Scientist: The target is an RNase III domain-containing protein from Penicillium, possibly just one domain of it: MVRQLSLSSEEEVALAQIAGYRFKNKKLLEIAIQSRGSNFLWQGNERLSVLGQTTLTMCIELIGCATGQYKVEMDASRKELASRERLIQLGRNLGLAKFIRLGNSCPGTVAPGQMLSAVQALIAAIYLDSSMDIQQIMHVLNHMGLISGTYDQVLRYVE

The starting minibinder is: DELAEDVKAFLDVADVVENDDDFKDAFNGAEGIDGAKKKARVLKSFVRKALKKKGKEHLLDKQ

Predicted structure:
């Protein structure tokens, strides 16, 4: 288990299909799927996960601004769409659990916190790998089911 | 370890959102009708700047 820290070509393809994005720098993808216990030197994906939370909330706010939401609506939307429980369920529904690298002491079941960190880290990794391309990240969020509907208004808003 | 160095650079840049007071002031102070658009510009600017300081800006451009 521990010795499968790198991605196989098959895993890379499967993750690309899940996210709707093909990584240019697979090192970012490899970090995004590592729990804290699988890589103590770098704390696994936890540092990327923090950036991913920031990136996701920024994207939700962009949608709100582009669609004319007021601050109260945007705050409510951010809390709902980026909630811990929703992100965990989304990651499980996408089938991410089998890709997440766990530590030696883990029994092979991905904990809720490990799933949350992987979802958020994956968002950050894609945002960085795409050179912070808003069109690309909106497409990914829509593909993964995090946002619904069209994001054409967002793309015009940020042009 | 070139691989480890590139990984470390990405992780250190990810720390900007928690640890850089200038980032936090600019990002969290971005309000109003264009506030979210400004947040996007601020994040991109600080990430690129942090990588440039490490001589690693090229990690964003292509592969």
């Amino acid at each position: 288990m521990v010795r499968q820290l790198s991605l196989s070509s098959e895993e890379e393809v499967a993750l690309a299909q899940i996210a709707g994005y093909r990584f240019k720098n697979k090192k970012l993808l490899e970090i995004a799927i590592q729990s804290r216990g699988s890589n103590f030197l770098w704390q696994g994906n936890e540092r990327l996960s923090v950036l991913g939370q920031t990136t996701l909330t920024m994207c939700i706010e962009l949608i709100g601004c582009a669609t004319g939401q007021y601050k109260v609506e945007m705050d409510a939307s951010r809390k709902e769409l980026a909630s811990r429980e929703r992100l965990i369920q989304l990651g499980r529904n996408l089938g991410l659990a089998k890709f997440i690298r766990l530590g030696n002491s883990c029994p092979g079941t991905v904990a809720p916190g490990q799933m949350l960190s992987a979802v958020q880290a994956l968002i950050a990794a894609i945002y960085l790998d795409s050179s912070m391309d808003i069109q690309q990240i909106m497409h990914v969020l829509n593909h993964m089911g995090l946002i619904s509907g069209t994001y054409d208004q967002v793309l015009r808003y940020v042009e | 370890d070139e691989l480890a160095e590139d990984v470390k650079a990405f992780l250190d840049v990810a720390d900007v959102v928690e640890n850089d007071d200038d980032f936090k002031d600019a990002f969290n102070g971005a309000e109003g009708i264009d506030g979210a658009k400004k947040k996007a510009r601020v994040l991109k600017s600080f990430v690129r700047k942090a990588l440039k300081k490490k001589g690693k800006e090229h990690l964003l451009d292509k592969q």

Colleague: All the structures and outcomes here come from computer prediction, and none from experiment.

Scientist: The first step makes Asp6Tyr and Asp61Tyr in the binder. Asp6, in helix 1, has no steady target contact, and loop residue Asp61 grazes target Ser131. What happens?

Colleague: The design is predicted to bind far worse. Tyr6 reaches target Asn25, Lys27 and Ile31, but binder Asp12 loses its salt bridge to target Arg47. The ring may nudge helix 1 out of place.

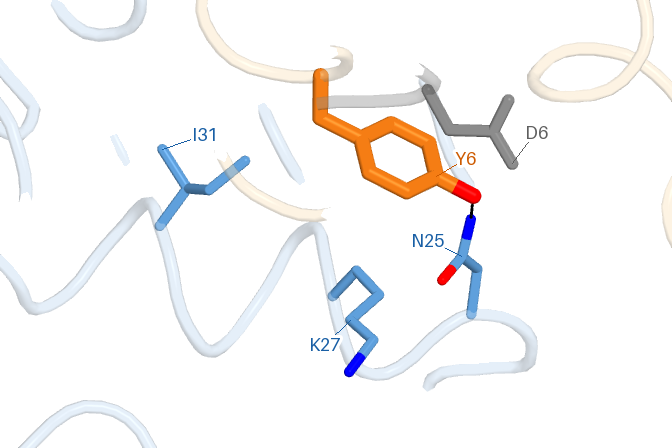
Asp6Tyr beside target Asn25, Lys27 and Ile31, with the old side chain gray, the new one orange and target residues blue. Each close-up shows one of several predicted models, with close polar atoms joined by dashes; a bond that most other predictions lack is treated as absent in the text.

Scientist: What about Asp15Tyr and Phe27Tyr? Asp15 forms a salt bridge with target Arg47, and Phe27, in helix 2, lies against target Thr54 and Met58.

Colleague: The pair is predicted to be harmless but no help, so the starting design remains the running best. Tyr15 rests on Arg47 and Tyr27 keeps only Thr54. Packing may substitute for that salt bridge.

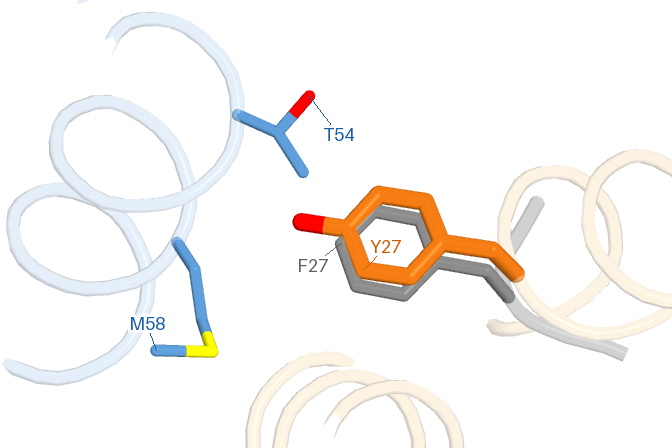
Phe27Tyr with target Thr54 and Met58.

Scientist: And Lys8Arg, Val17Leu and Ala36Glu? Lys8 has no steady partner, Val17 touches target Val50, Leu51 and Thr54, and Ala36, in helix 3, meets target Glu61, Leu62 and Cys65.

Colleague: This variant is far less likely to bind, by the model, and has no reliable pose. Glu36 could be crowded and repelled by target Glu61, though the other mutations may contribute.

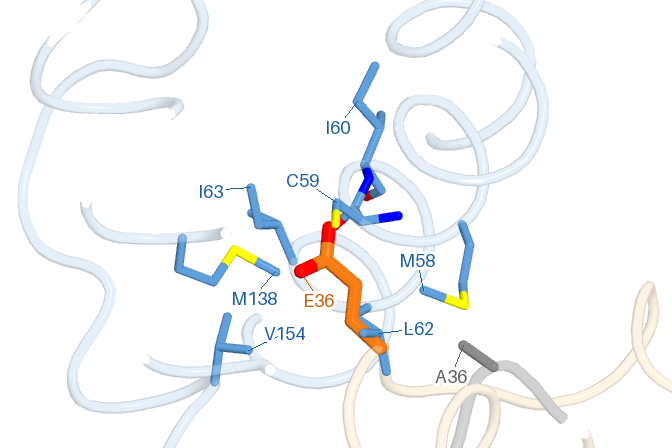
Ala36Glu laid onto the earlier pose, near target Met58, Cys59, Ile60, Leu62 and Ile63.

Scientist: Next come Ala4Ile, Ala14Ser and Asp61Glu. Ala4 makes no lasting contact, Ala14 sits on target Leu48 and Leu51, and Asp61 brushes target Ser131.

Colleague: A weaker binder is expected. Ile4 reaches target Trp42, but Ser14 keeps only Leu51. A hydroxyl may be a poor fit between leucines.

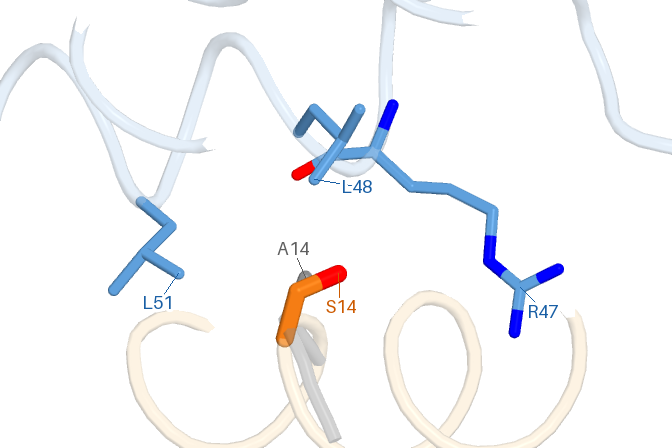
Ala14Ser with target Arg47, Leu48 and Leu51.

Scientist: How about Val7Gln, Glu18Val and Gln63Tyr? Val7 contacts target Lys27 and Ile31, Glu18 target Val50, and the terminal Gln63 target Lys24.

Colleague: They are predicted to destabilize the complex greatly. Gln7 keeps its partners and Val18 adds target Leu51, but Tyr63 hardly reaches Lys24 and binder Asp15 loses its salt bridge. No single cause stands out.

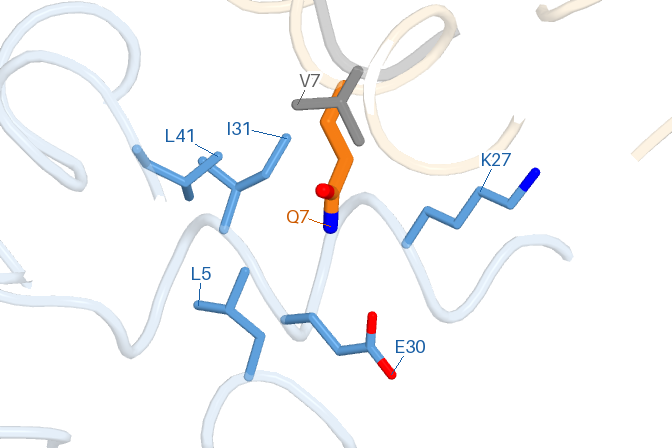
Val7Gln among target Leu5, Lys27, Glu30, Ile31 and Leu41.

Scientist: Then Val7Ala and Lys37Leu? Val7 lies on target Lys27 and Ile31. Lys37, in helix 3, touches target Tyr157 and Val158 and hydrogen-bonds to the Tyr157 backbone.

Colleague: This design is predicted to bind better and becomes the running best. Ala7 meets target Lys27 and Leu28, binder Leu3 gains a backbone hydrogen bond with target Asn25, and Leu37 contacts target Leu62 and Tyr157. Alanine may let helix 1 settle closer while leucine suits a greasy patch, but their contributions can't be separated.

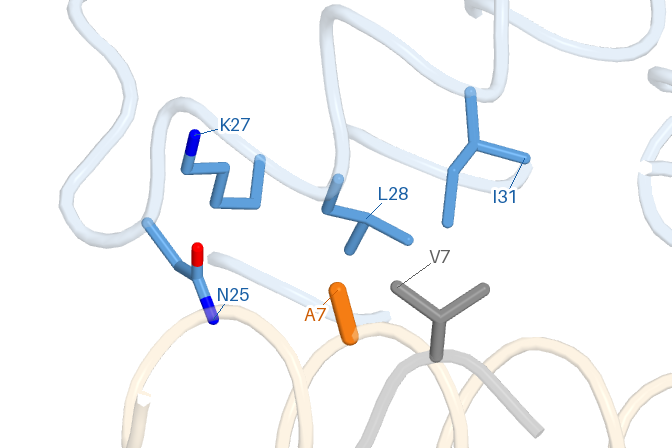
Val7Ala with target Asn25, Lys27, Leu28 and Ile31.

Scientist: From that design, what do Ala7Val and Glu18Tyr do? Ala7 touches target Lys27 and Leu28, and Glu18 target Val50.

Colleague: They are predicted to be very harmful. Val7 adds target Ile31 and Tyr18 stays on Val50, yet binder Leu3 loses its hydrogen bond to target Asn25. Extra bulk may lift the start of the helix.

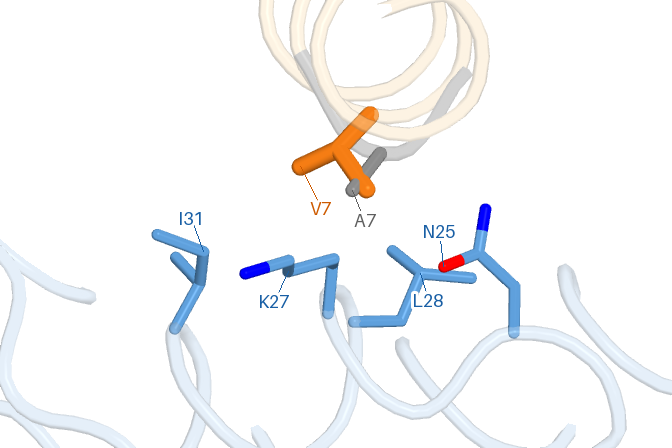
Ala7Val with target Asn25, Lys27, Leu28 and Ile31.

Scientist: And Leu43Glu with Asp61Glu? Leu43, in helix 3, rests on target Leu51 and Met132, while Asp61 just reaches target Ser131.

Colleague: Binding becomes far less likely, by the model, and no dependable pose emerges. I suspect Glu43, since burying a charge among hydrophobic side chains is costly.

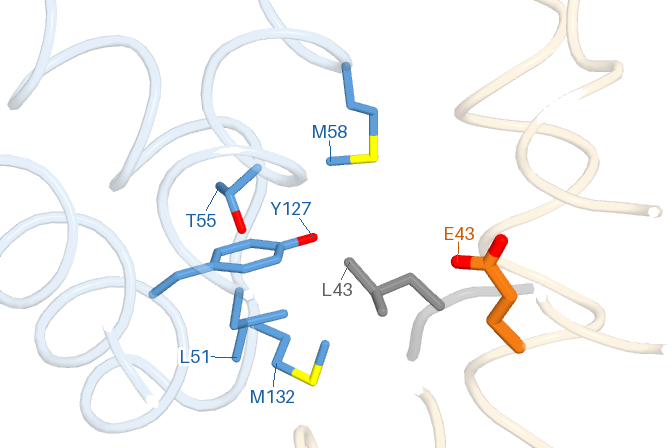
Leu43Glu laid onto the earlier pose, among target Leu51, Thr55, Met58, Tyr127 and Met132.

Scientist: What of Asp6Asn, Ala7Val and Phe10Gln? Asp6 grazes target Asn25, Ala7 meets target Lys27 and Leu28, and Phe10 covers target Leu28 and Leu128.

Colleague: Expect a much weaker binder, which the model can't place with confidence. Glutamine probably covers those leucines poorly, and valine may add crowding.

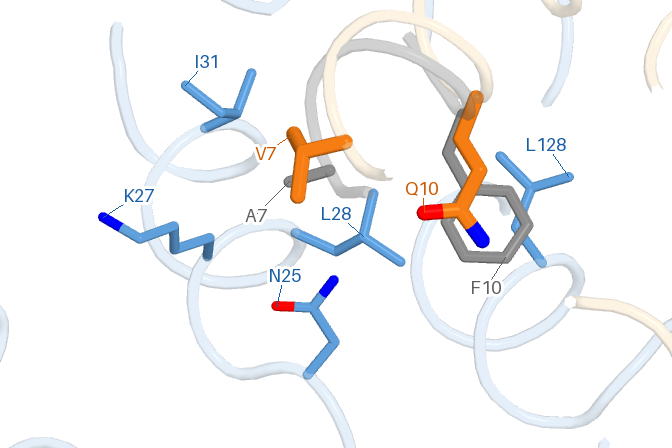
Ala7Val and Phe10Gln near target Asn25, Lys27, Leu28, Ile31 and Leu128.

Scientist: Take Ala7Phe, Leu11Phe and Asp61Lys. Ala7 sits on target Lys27 and Leu28, Leu11 on target Ile31, Arg47 and Leu48, and Asp61 skims target Ser131.

Colleague: Predicted binding is far worse. Lys61 gains target Lys24 and a backbone hydrogen bond with Ser131, but Phe7 moves to target Ile31 and Trp42, and Phe11 keeps only Arg47. The rings seem too large for the original sites.

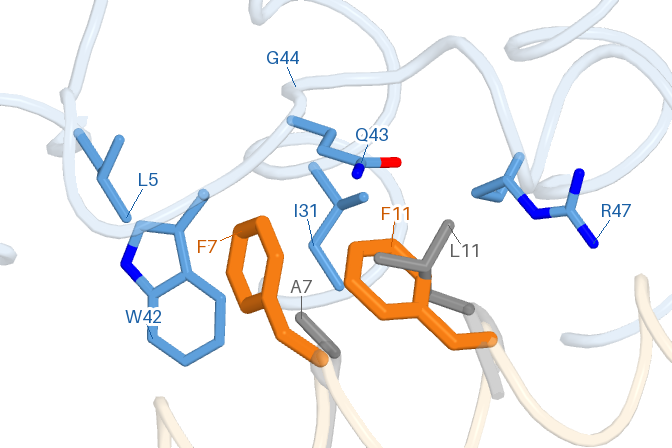
Ala7Phe and Leu11Phe near target Ile31, Trp42 and Arg47, with the old binder laid onto the new pose.

Scientist: What about Leu37Met, Leu43Phe and Leu60Gln? Leu37 touches target Leu62 and Tyr157, Leu43 target Leu51 and Met132, and Leu60, in helix 4, target Ser131 and Met132.

Colleague: Together they are predicted to destabilize the complex. Phe43 reaches further, adding target Thr54, Thr55, Met58 and Tyr127, but Met37 trades Leu62 for Val158 and Gln60 loses Ser131. Broader packing at one site may not repay disturbance elsewhere.

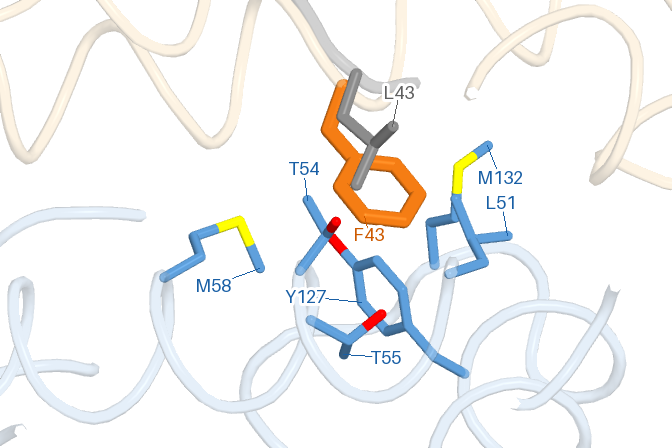
Leu43Phe among target Leu51, Thr54, Thr55, Met58, Tyr127 and Met132.

Scientist: And Asp15Ala with Lys39Glu? Asp15 leans on target Arg47. Lys39, in helix 3, touches target Met58 and forms a salt bridge with target Glu61.

Colleague: The model makes this one far less likely to bind, with no trustworthy pose. Reversing the charge probably turns attraction to Glu61 into repulsion, though Ala15 may also cost something.

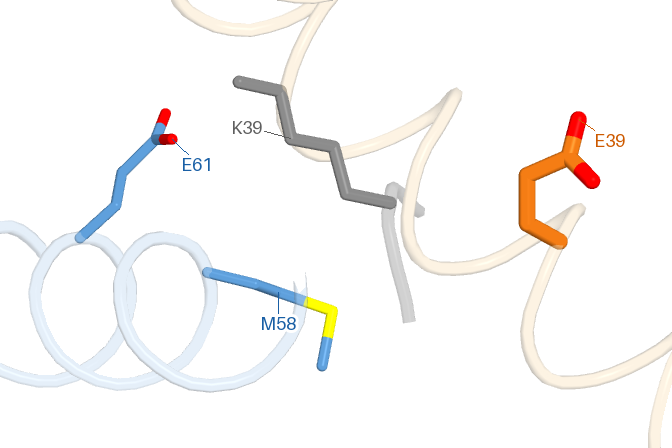
Lys39Glu laid onto the earlier pose, beside target Met58 and Glu61.

Scientist: Consider Val17Asn, Ile33Leu and Lys39His. Val17 contacts target Val50, Leu51 and Thr54, loop residue Ile33 target Cys65 and Ala66, and Lys39 target Met58 and Glu61.

Colleague: The set is predicted to be very harmful, and the pose is uncertain. Mostly neutral histidine would likely weaken the salt bridge, and polar asparagine may suit its greasy neighbors poorly.

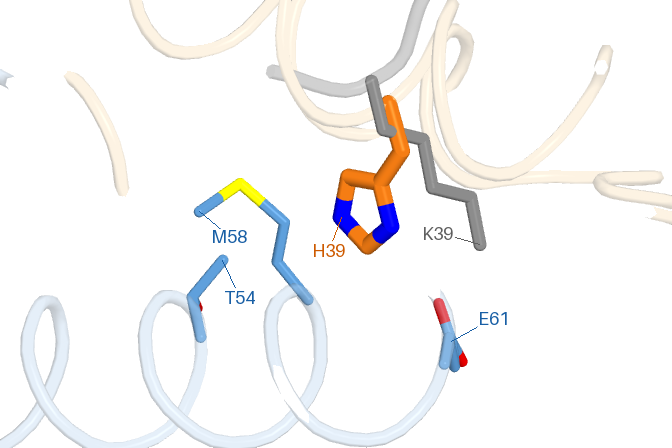
Lys39His with target Thr54, Met58 and Glu61.

Scientist: How do Ala7Phe, Leu37Asn and Leu43Val fare? Ala7 meets target Lys27 and Leu28, Leu37 target Leu62 and Tyr157, and Leu43 target Leu51 and Met132.

Colleague: A far weaker binder is expected, without a convincing pose. Phenylalanine may crowd helix 1 while asparagine and the shorter valine erode helix 3's hydrophobic packing.

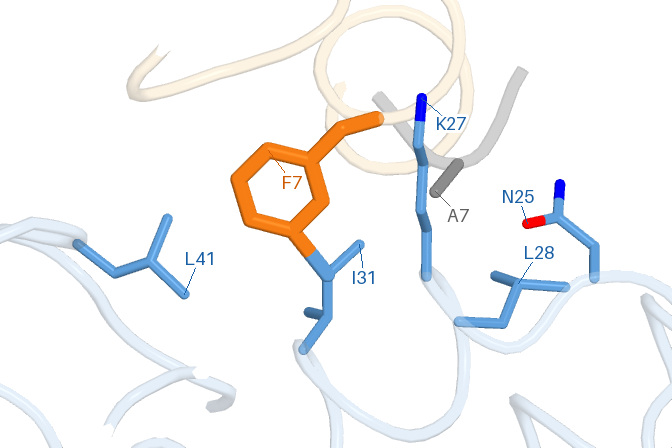
Ala7Phe near target Asn25, Lys27, Leu28, Ile31 and Leu41.

Scientist: Then Leu11Ile, Ala14Ser and Leu59Tyr? Leu11 touches target Ile31, Arg47 and Leu48, Ala14 target Arg47, Leu48 and Leu51, and Leu59 makes a backbone hydrogen bond with target Ser131.

Colleague: The variant is predicted to bind much worse. Ile11 contacts only target Trp42 and Arg47, Ser14 only Leu48, and Tyr59 loses the hydrogen bond. Shape, as well as greasiness, may matter at position 11.

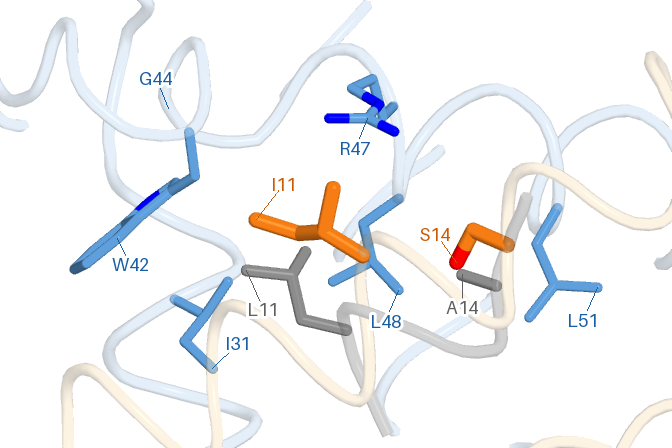
Leu11Ile and Ala14Ser among target Ile31, Trp42, Arg47, Leu48 and Leu51.

Scientist: What about Leu11Asp, Ala14Tyr and Lys39Ser? Leu11 and Ala14 share target Arg47 and Leu48, and Lys39 pairs with target Glu61.

Colleague: These are predicted to be harmful. The pose shifts: Asp11 forms a salt bridge with Arg47, Tyr14 lies on Arg47 and target Val50, and Ser39 has no steady partner. The new charge pairing apparently doesn't make up for what is lost.

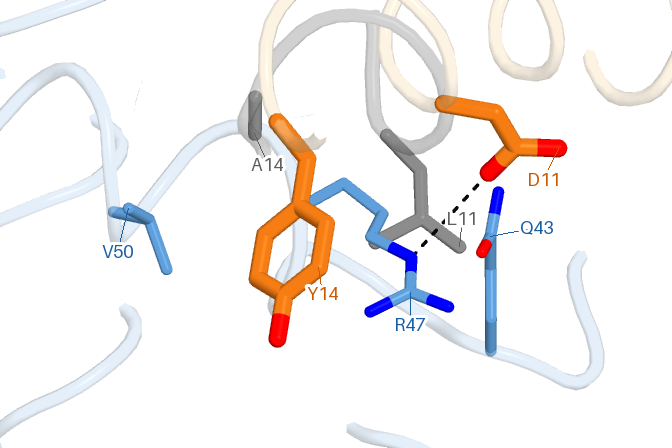
Leu11Asp and Ala14Tyr near target Gln43, Arg47 and Val50, with the old binder laid onto the new pose.

Scientist: And Ala7Val with Lys44Arg? Ala7 rests on target Lys27 and Leu28. Lys44, in helix 3, touches target Met132 and hydrogen-bonds to the backbone of target Ser131.

Colleague: The complex is predicted to be strongly destabilized. Arg44 keeps lysine's contacts, but Val7 loses Leu28, and binder Leu3 again loses its hydrogen bond to target Asn25. That points toward valine.

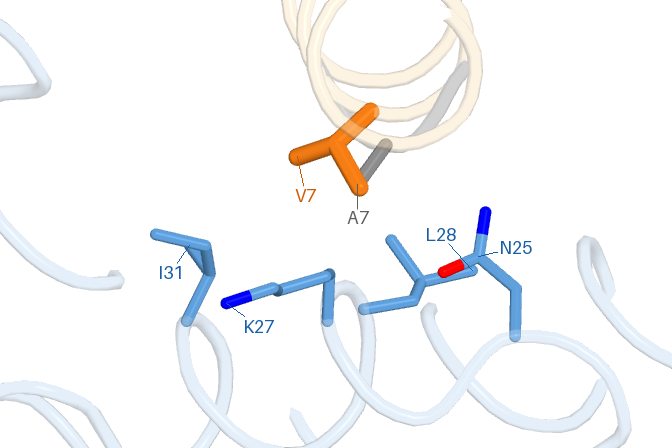
Ala7Val beside target Asn25, Lys27, Leu28 and Ile31.

Scientist: What about Val16Ala, Ile33Asp and Lys44Arg? Val16 has no steady target contact, Ile33 lies on target Cys65 and Ala66, and Lys44 engages target Ser131 and Met132.

Colleague: This design is expected to be a stronger binder and becomes the running best. Ala16 stays off the target and Arg44 keeps the same partners. Asp33 makes a backbone hydrogen bond with target Tyr157, and binder Glu18 gains a hydrogen bond to target Thr54. Those bonds may help, though no mutation can be credited alone. Arginine's presence here strengthens the case against valine in the previous step.

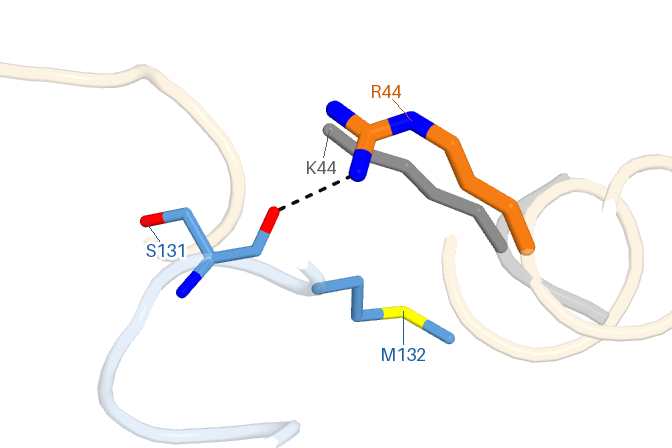
Lys44Arg with target Ser131 and Met132.

Scientist: Which design is best overall?

Colleague: That one, carrying Val7Ala, Val16Ala, Ile33Asp, Lys37Leu and Lys44Arg. It is predicted to bind far better than the start, with a confidently modelled interface: DELAEDAKAFLDVADAVENDDDFKDAFNGAEGDDGALKKARVLRSFVRKALKKKGKEHLLDKQ

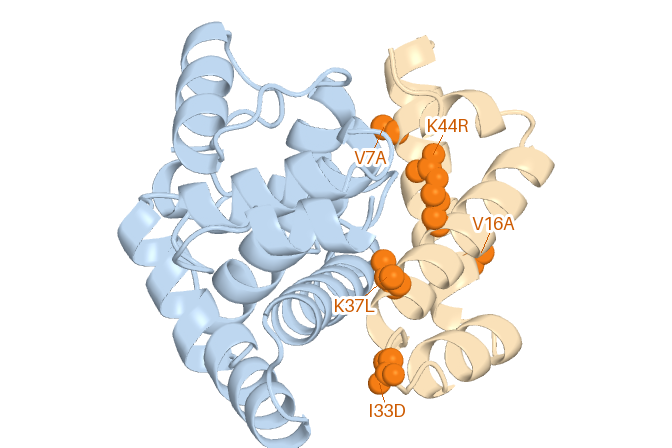
The final complex, target pale blue and binder pale orange, with side chains that differ from the start as orange spheres.

Scientist: So what does this target want from a binder?

Colleague: Mutations always come in groups here, so single positions are inferences. On binder helix 1, the predictions favor small alanines at 7 and 14, against target Leu28 and Leu51, with Phe10 and Leu11 covering the hydrophobic surface around target Leu28, Ile31, Leu48 and Leu128. Binder Asp12 pairs with target Arg47, and Glu18 hydrogen-bonds to target Thr54.

On helix 3, they favor a small residue at 36, leucines at 37 and 43 against target Tyr157 and Met132, lysine at 39 opposite target Glu61, and a long basic side chain at 44 reaching the target's Ser131 backbone. They disfavor extra bulk at 7, rings or polar groups at 11 and 14, acids at 36, 39 and 43, and giving up hydrophobic packing at 10 or 37.